# Substitutions in a nanobody directed at an OB-fold protein

The target was an OB-fold domain-containing protein from Alphaproteobacteria.

Target sequence: MTIHSLAGDAVEDAGEGSIRFVTGQCQACGNRAFPMPPICSNCQSTDIVRKPVEAAGTVYSLTEVHVGPAEWHRPVRLAYVDLPDGLRVFGHWRGSVGIGTRVRARMGEVGKDAAGTHFTTYVFEPAEASDA

Starting nanobody, numbered sequentially rather than by an antibody scheme: EVQLQASGGGLVQAGGSLRLSCAASRSLSSFILMGWYRQAPGKQRELVASITIDGSTMYPDSVKGRFAISRDNAENTVYLQMNSLKPEDTAVYYCNTFDLGFREFWGQGTQVTVSS

Folding the sequences together gives this model.
């Protein structure tokens, strides 16, 4: 089984199946961004430092897309999630999730191509394990 | 590689309207999500509108009812219609997309300035 992560360097392992989002902070102006950019969108400085944060937040909005490429598991469940530091992250969701739900991201499968490659990325799910 | 070209910014009086355009170098059917963000000096970049491949739209409360995102698949262009503009809408506006492989692409910004 071939597995390909779509998240790349945007995430790092935090142990026990947890991940962190690798954000960037501009040292010239303090602007924050996710994923970490090579150039600050506010002041154009390249002095950006790596700031990993817990991949947890609150669902701002969510939707299901029923049309899309054959490689993606359908419906494609998508959400914007607000992090405590003010960043809004776009990603997949699963489980009992609605607007205002506290969520945490884990790596999960989101698709498979014809060659048998399984695609994974960060997927938001309810933060509490008791949410059975 | 995806290239996005945002245009249509400018100076406008409060209460006025502008329409921003984002021309894409690929068919819009190659994107699962297209959106508009803005960033004012000293503030974080914020989402102001998004539209999915199947046409679902989302707006934050700060612009809901005033801004409308749309697309023209024949022209490979995403639009942001901004009405009832306020000085607090002053910002650089950026379009972005996520392709079918969930890769994110950003365009160059276009300045919108709303005078009181």
């Amino acid at each position: 089984m071939t597995i390909h992560s779509l998240a790349g360097d945007a995430v790092e392992d935090a142990g026990e199946g947890s991940i962190r989002f690798v954000t960037g902070q501009c040292q010239a102006c303090g602007n924050r961004a996710f994923p970490m950019p090579p150039i600050c969108s506010n002041c154009q400085s390249t002095d950006i430092v790596r700031k990993p944060v817990e991949a947890a937040g609150t669902v701002y909005s969510l939707t299901e897309v029923h049309v899309g490429p054959a490689e993606w598991h359908r419906p494609v469940r998508l959400a914007y999630v607000d992090l405590p530091d003010g960043l809004r992250v776009f990603g997949h969701w699963r489980g009992s999730v609605g607007i205002g739900t506290r969520v945490r991201a884990r790596m999960g499968e989101v698709g498979k191509d014809a060659a048998g490659t399984h695609f994974t990325t960060y997927v938001f799910e309810p933060a509490e394990a008791s949410d059975a | 590689e995806v290239q996005l070209q945002a245009s249509g910014g400018g100076l406008v009086q409060a209460g006025g309207s502008l329409r921003l355009s984002c021309a894409a170098s690929r068919s819009l059917s190659s994107f699962i999500l297209m959106g508009w963000y803005r960033q004012a000096p000293g503030k974080q970049r914020e989402l102001v509108a998004s539209i999915t491949i199947d046409g679902s739209t989302m707006y934050p409360d700060s612009v809901k009812g005033r801004f409308a995102i749309s697309r023209d698949n024949a022209e490979n262009t995403v639009y942001l219609q901004m009405n009832s503009l306020k000085p607090e809408d002053t910002a650089v506006y950026y379009c972005n997309t996520f392709d079918l492989g969930f890769r994110e692409f950003w365009g160059q910004g276009t300045q919108v300035t709303v005078s009181s």

Binding was never measured; all structures and outcomes here were computational predictions.

## Candidate 1: p.Asp54Ile

Asp54, in the nanobody's CDR2 loop, lay against target Val65 and Val67 and was replaced with isoleucine. The candidate greatly underperformed the starting design in silico, so that design remained the template, the basis for further substitutions.

No reliable binding pose emerged. Although a hydrophobic side chain might seem suited to two valines, aspartate may have been supporting the CDR2 turn or interacting with solvent.

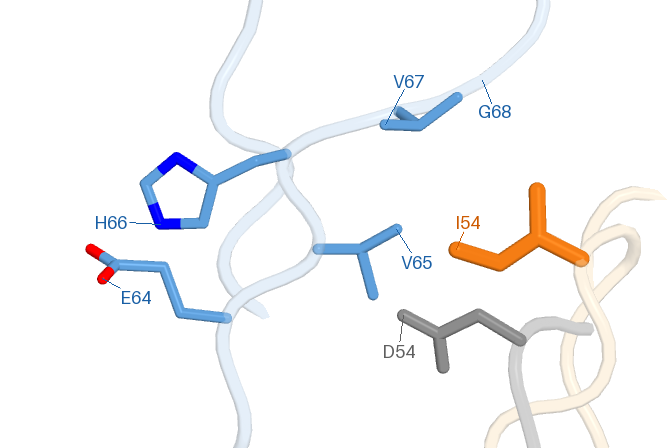
The p.Asp54Ile site, with the old side chain in gray, the new one in orange and target residues Glu64 to Gly68 in blue. Dashes in these pictures mark polar contacts in a single prediction; the discussion ignores those that don't recur across predictions.

## Candidate 2: p.Phe102His

Histidine replaced CDR3 Phe102, which contacted target Trp72, Phe90, Gly91 and His92. In silico, the candidate roughly matched the template, which was retained.

His102 packed against target Leu6, Trp72, His92 and Val110, hydrogen bonding to Trp72 and His92. These interactions perhaps offset the lost packing against Phe90 and Gly91.

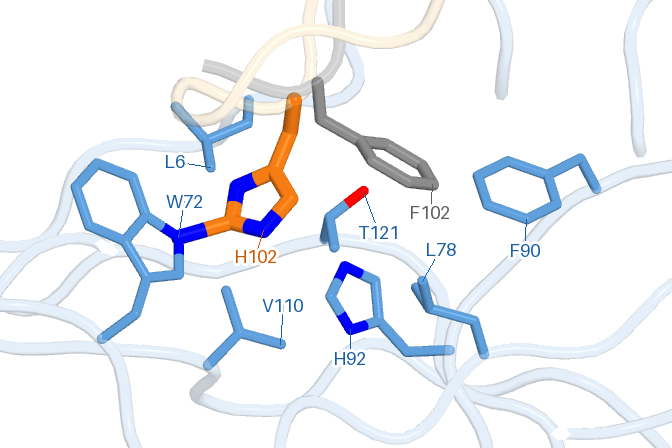
The p.Phe102His site with target residues including Leu6, Trp72, Phe90 and His92.

## Candidate 3: p.Ser50Asn and p.Asp54Gly

Two CDR2 residues changed together: Ser50, which touched target Tyr80, became asparagine, and Asp54, beside target Val65 and Val67, became glycine. The pair underperformed by a wide margin in silico and was discarded.

The nanobody could not be placed with confidence. Glycine may have loosened the loop, but its effect could not be separated from that of asparagine.

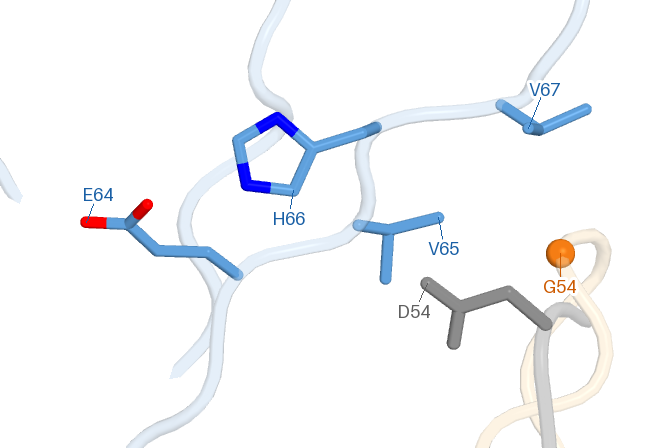
The p.Asp54Gly site beside target Glu64 to Val67.

## Candidate 4: p.Ile53Leu and p.Gly101Phe

Leucine replaced CDR2 Ile53, which only grazed target Val65 and Val67, and phenylalanine replaced CDR3 Gly101, which had marginal contact with target Leu6 and Trp72. Computed performance was essentially unchanged, and neither substitution was kept.

Leu53 rested on target Val67, Phe101 met target Trp72 and Phe119, and nanobody Phe102 reached target Leu78. Why this extra packing brought no net benefit was not evident from the contacts.

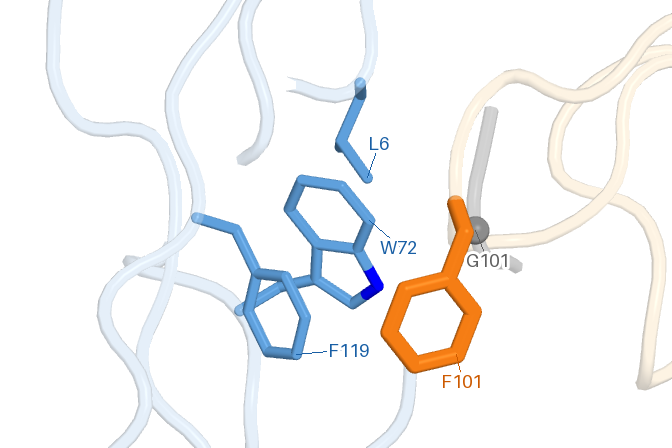
The p.Gly101Phe site with target Leu6, Trp72 and Phe119.

## Candidate 5: p.Asp54Phe

An aromatic ring took the place of the CDR2 aspartate next to target Val65 and Val67. This candidate severely underperformed the template in silico and was dropped.

There was no dependable pose to inspect. As with isoleucine, added hydrophobic surface apparently could not replace what the small, charged residue supplied.

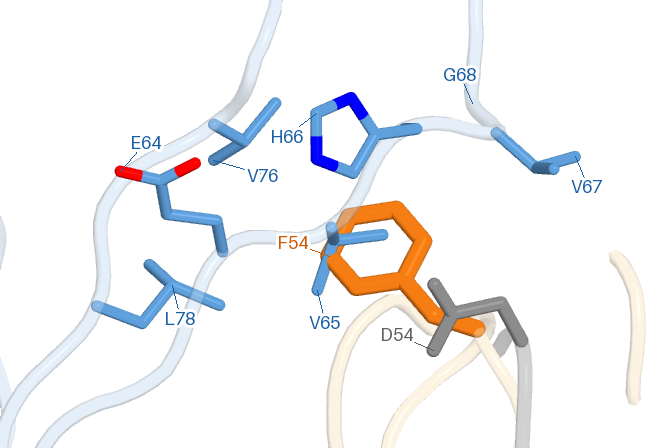
The p.Asp54Phe variant laid onto the template's pose, near target Glu64 to Gly68, Val76 and Leu78.

## Candidate 6: p.Ile32Met and p.Asp54Met

Methionine replaced both CDR1 Ile32, which touched target Val65, and CDR2 Asp54, which touched target Val65 and Val67. The template far outperformed this candidate in silico and stayed in place.

The modelled arrangement was uncertain. Losing aspartate may again have mattered, although exchanging a branched isoleucine for a flexible chain could also have contributed.

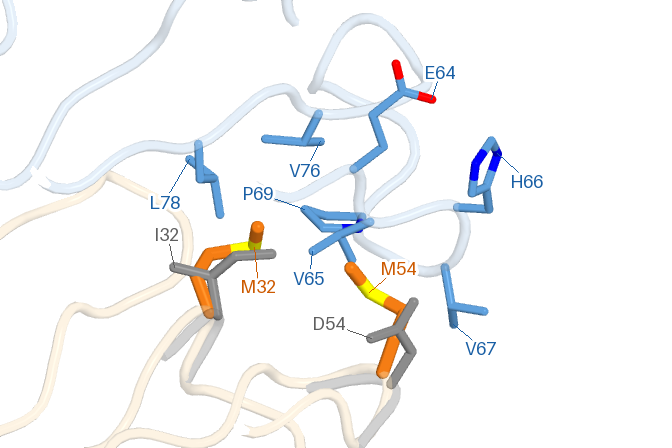
The p.Ile32Met and p.Asp54Met variant laid onto the template's pose, with target residues including Val65, Val67, Val76 and Leu78.

## Candidate 7: p.Asp54Pro

Proline was introduced in CDR2 where Asp54 met target Val65 and Val67. The result underperformed heavily in silico and was not carried forward.

No trustworthy complex was predicted. Proline restricts the backbone and lacks both an amide hydrogen and a polar side chain, so it may have disturbed the turn.

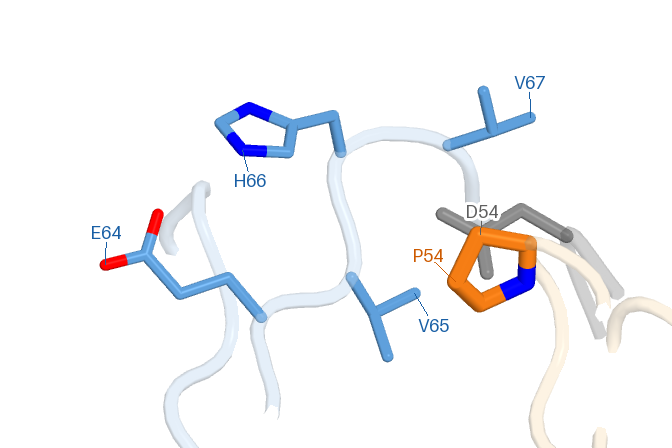
The p.Asp54Pro site alongside target Glu64 to Val67.

## Candidate 8: p.Leu33Ile and p.Asp54Ser

CDR1 Leu33, which rested on target Phe90, became isoleucine, while CDR2 Asp54, against target Val65 and Val67, became serine. The candidate underperformed in silico, leaving the template unchanged.

Ile33 contacted target Tyr80 and Phe90, and nanobody Ile32 gained contact with target Leu78, but Ser54 merely brushed target Val65. The CDR2 loss may have outweighed the added CDR1 packing, though neither substitution was tested alone.

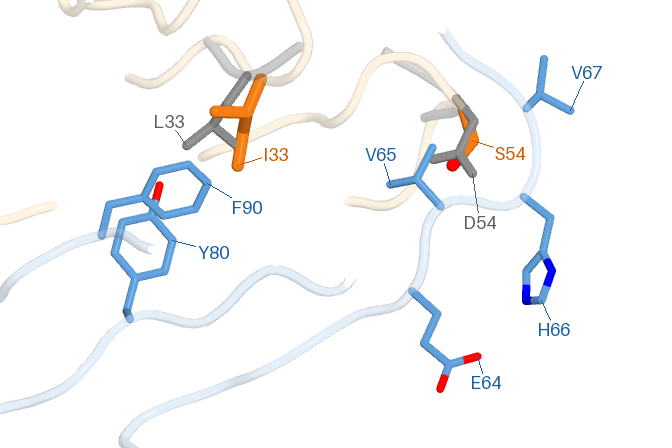
The p.Leu33Ile and p.Asp54Ser sites with target Glu64 to Val67, Tyr80 and Phe90.

## Candidate 9: p.Leu33Glu

Glutamate replaced the CDR1 leucine that packed against target Phe90. In silico, the candidate underperformed drastically and was set aside.

Its position on the target was unresolved. A likely explanation was the cost of stripping water from a carboxylate beside a nonpolar ring that offered no compensating charge.

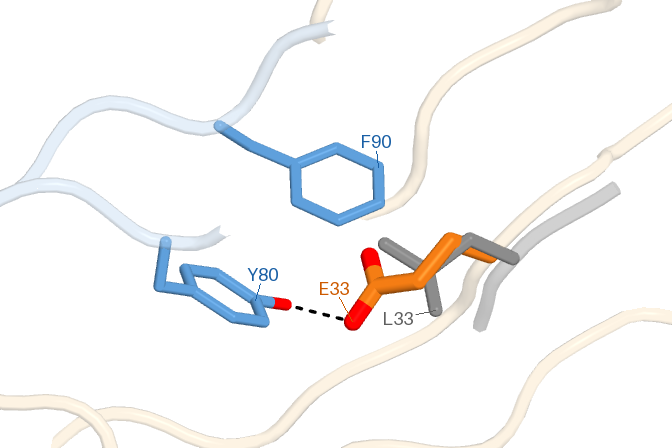
The p.Leu33Glu site with target Tyr80 and Phe90.

## Candidate 10: p.Ile53Phe

CDR2 Ile53, in only glancing contact with target Val65 and Val67, was enlarged to phenylalanine. The template outperformed this candidate in silico and was kept.

The prediction gave no firm pose, so contacts could not explain the loss. A rigid ring may have been harder to accommodate here than an aliphatic chain.

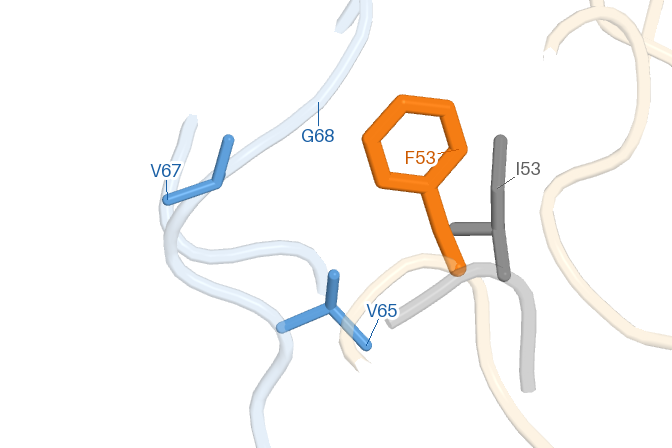
The p.Ile53Phe site near target Val65, Val67 and Gly68.

## Candidate 11: p.Leu33Phe

Phenylalanine was substituted for CDR1 Leu33, the neighbor of target Phe90. The candidate underperformed in silico and was not adopted.

No well-defined complex resulted. The penalty was smaller than with glutamate, suggesting that this position preferred nonpolar chemistry but was also sensitive to size and shape.

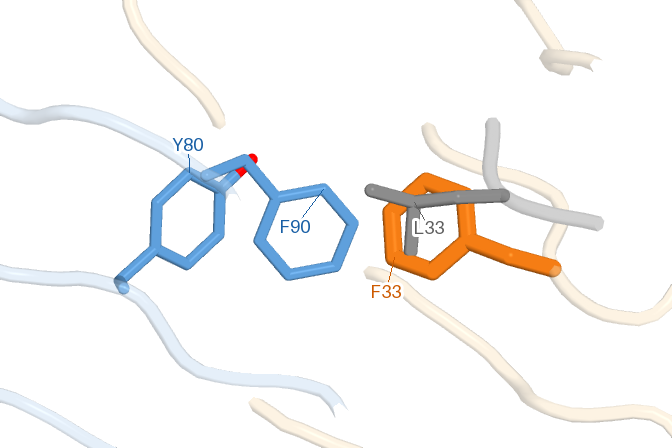
The p.Leu33Phe site with target Tyr80 and Phe90.

## Candidate 12: p.Phe98Ile and p.Phe102Leu

Two CDR3 rings became aliphatic side chains. Phe98 had contacted target Phe90, and Phe102 had contacted target Trp72, Phe90, Gly91 and His92. Together, the substitutions outperformed the template in silico, and this candidate became the new template.

Ile98 still touched target Phe90. Leu102 retained target Phe90, Gly91 and His92, exchanging Trp72 for Thr121 and Tyr122. Elsewhere, nanobody Ile32 gained target Val76 and Leu78, and nanobody Leu100 traded its backbone hydrogen bond to target Trp72 for packing against that residue. Smaller side chains may have let the loops settle more closely onto the target's strands, but neither substitution could be credited individually.

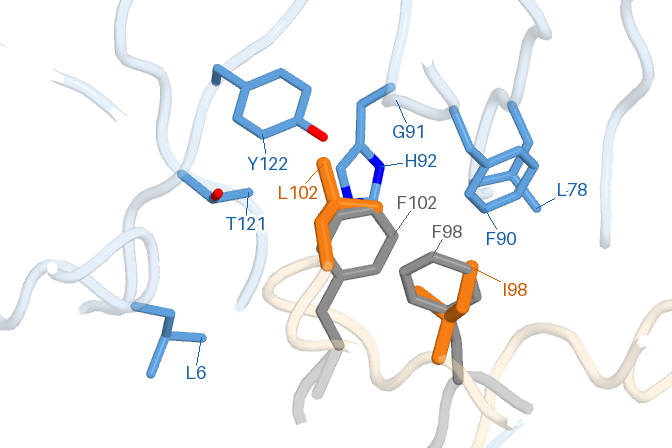
The p.Phe98Ile and p.Phe102Leu sites with target residues including Phe90, Gly91, His92, Thr121 and Tyr122.

## Candidate 13: p.Leu100Phe

Phenylalanine replaced CDR3 Leu100, which now contacted target Trp72, Val76, His92 and Val110 and made a backbone hydrogen bond to His92. The candidate outperformed the template in silico, and Phe100 was carried forward alongside Ile98 and Leu102.

The new ring lay against target Gly68, Pro69 and Trp72. Nanobody Asp54 gained a hydrogen bond to the backbone of target His66, while nanobody Leu102 lost target Thr121 and Tyr122. Glycine, proline and tryptophan offer broad surfaces for an aromatic ring, which plausibly explained the gain.

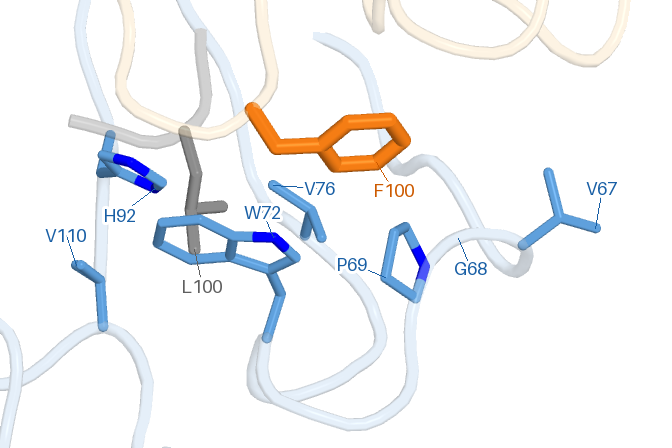
The p.Leu100Phe site with target residues including Gly68, Pro69, Trp72 and His92.

## Candidate 14: p.Ile98His

CDR3 Ile98, in contact with target Phe90, was changed to histidine. In silico, this candidate outperformed the template and replaced it.

His98 also packed against target Phe90. Nanobody Leu102 gained target Leu78, whereas nanobody Ile53 lost its packing on target Val67 and nanobody Asp54 lost its bond to target His66. A compact, polar ring may have suited this site, but the contacts did not clearly account for the improvement.

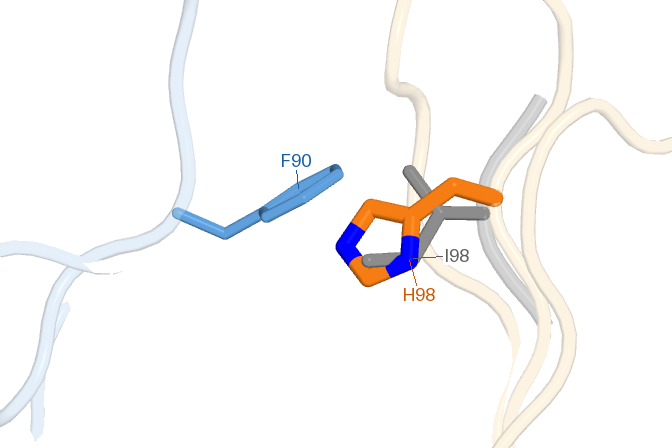
The p.Ile98His site beside target Phe90.

## Candidate 15: p.Leu102Lys

Lysine replaced CDR3 Leu102, which sat against target Leu78, Phe90, Gly91 and His92. The candidate underperformed sharply in silico, so leucine was retained.

No binding mode could be assigned with confidence. Phenylalanine, histidine and leucine had all been accommodated here, suggesting that a long, charged side chain was costly against this largely nonpolar patch.

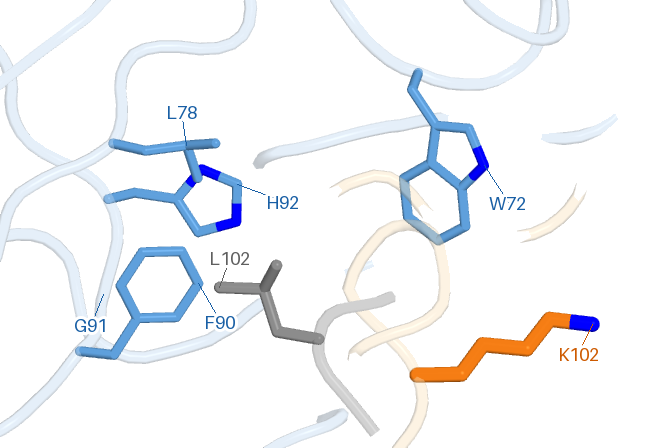
The p.Leu102Lys variant laid onto the template's pose, with target Trp72, Leu78 and Phe90 to His92.

## Candidate 16: p.Asp54Lys

Lysine reversed the charge of CDR2 Asp54, which in this template packed only against target Val65. The substitution underperformed in silico and was not kept.

Lys54 contacted target Val67 instead, and nanobody Ser50 gained packing against target Tyr80. Lysine could remain hydrated but may have lacked aspartate's ability to support the turn.

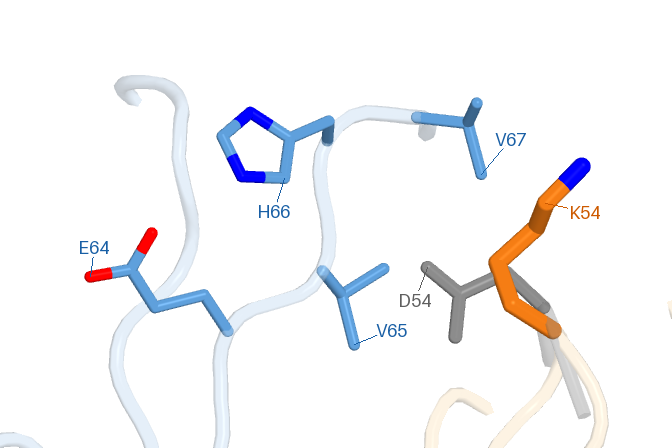
The p.Asp54Lys site with target Glu64 to Val67.

## The resulting design: p.Phe98His, p.Leu100Phe and p.Phe102Leu

Candidate 14 was the best overall. It far outperformed the starting nanobody in silico, had a confidently predicted interface and differed from the start only in CDR3.

Its sequence was: EVQLQASGGGLVQAGGSLRLSCAASRSLSSFILMGWYRQAPGKQRELVASITIDGSTMYPDSVKGRFAISRDNAENTVYLQMNSLKPEDTAVYYCNTHDFGLREFWGQGTQVTVSS

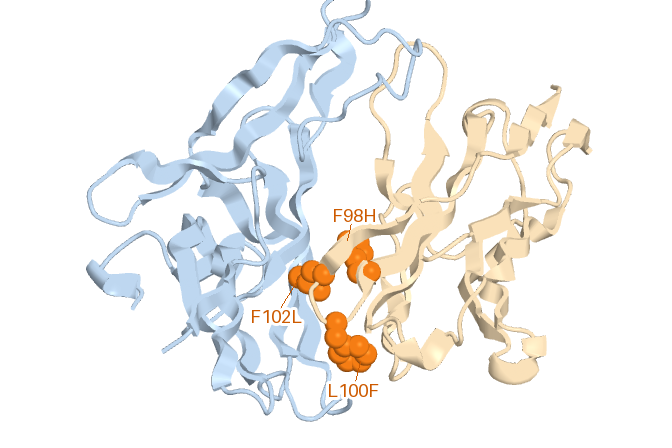
The whole complex, with the target in pale blue, the nanobody in pale orange and side chains differing from the start as orange spheres.

## What the predictions favored against this target

In CDR3, the predictions favored histidine at 98 against target Phe90, an aromatic ring at 100 against the target loop bearing Gly68, Pro69 and Trp72, and an uncharged residue at 102 against target Leu78 and Phe90 to His92. Leucine filled that last role, although it was introduced only as part of a pair.

In CDR1, they favored keeping aliphatic residues, with Ile32 against target Val65, Val76 and Leu78, and Leu33 against target Phe90. In CDR2, they favored Asp54 despite its hydrophobic neighbors: every candidate that replaced it underperformed.

Other nanobody residues completed the modelled interface without being tested individually. CDR2 Ser50 hydrogen bonded to target Tyr80, Thr52 touched target Val65, and Met58 met target Tyr60 and Tyr80. In the framework, Leu47 packed against target Tyr80, while Gln39, Gly42 and Gln44 formed hydrogen bonds with the target patch comprising Asn31, Arg32, Ser41 and Asn42.

The changes to avoid, for the sake of predicted binding, were replacing Asp54, placing glutamate at 33 or lysine at 102, and enlarging 33 or 53 to phenylalanine.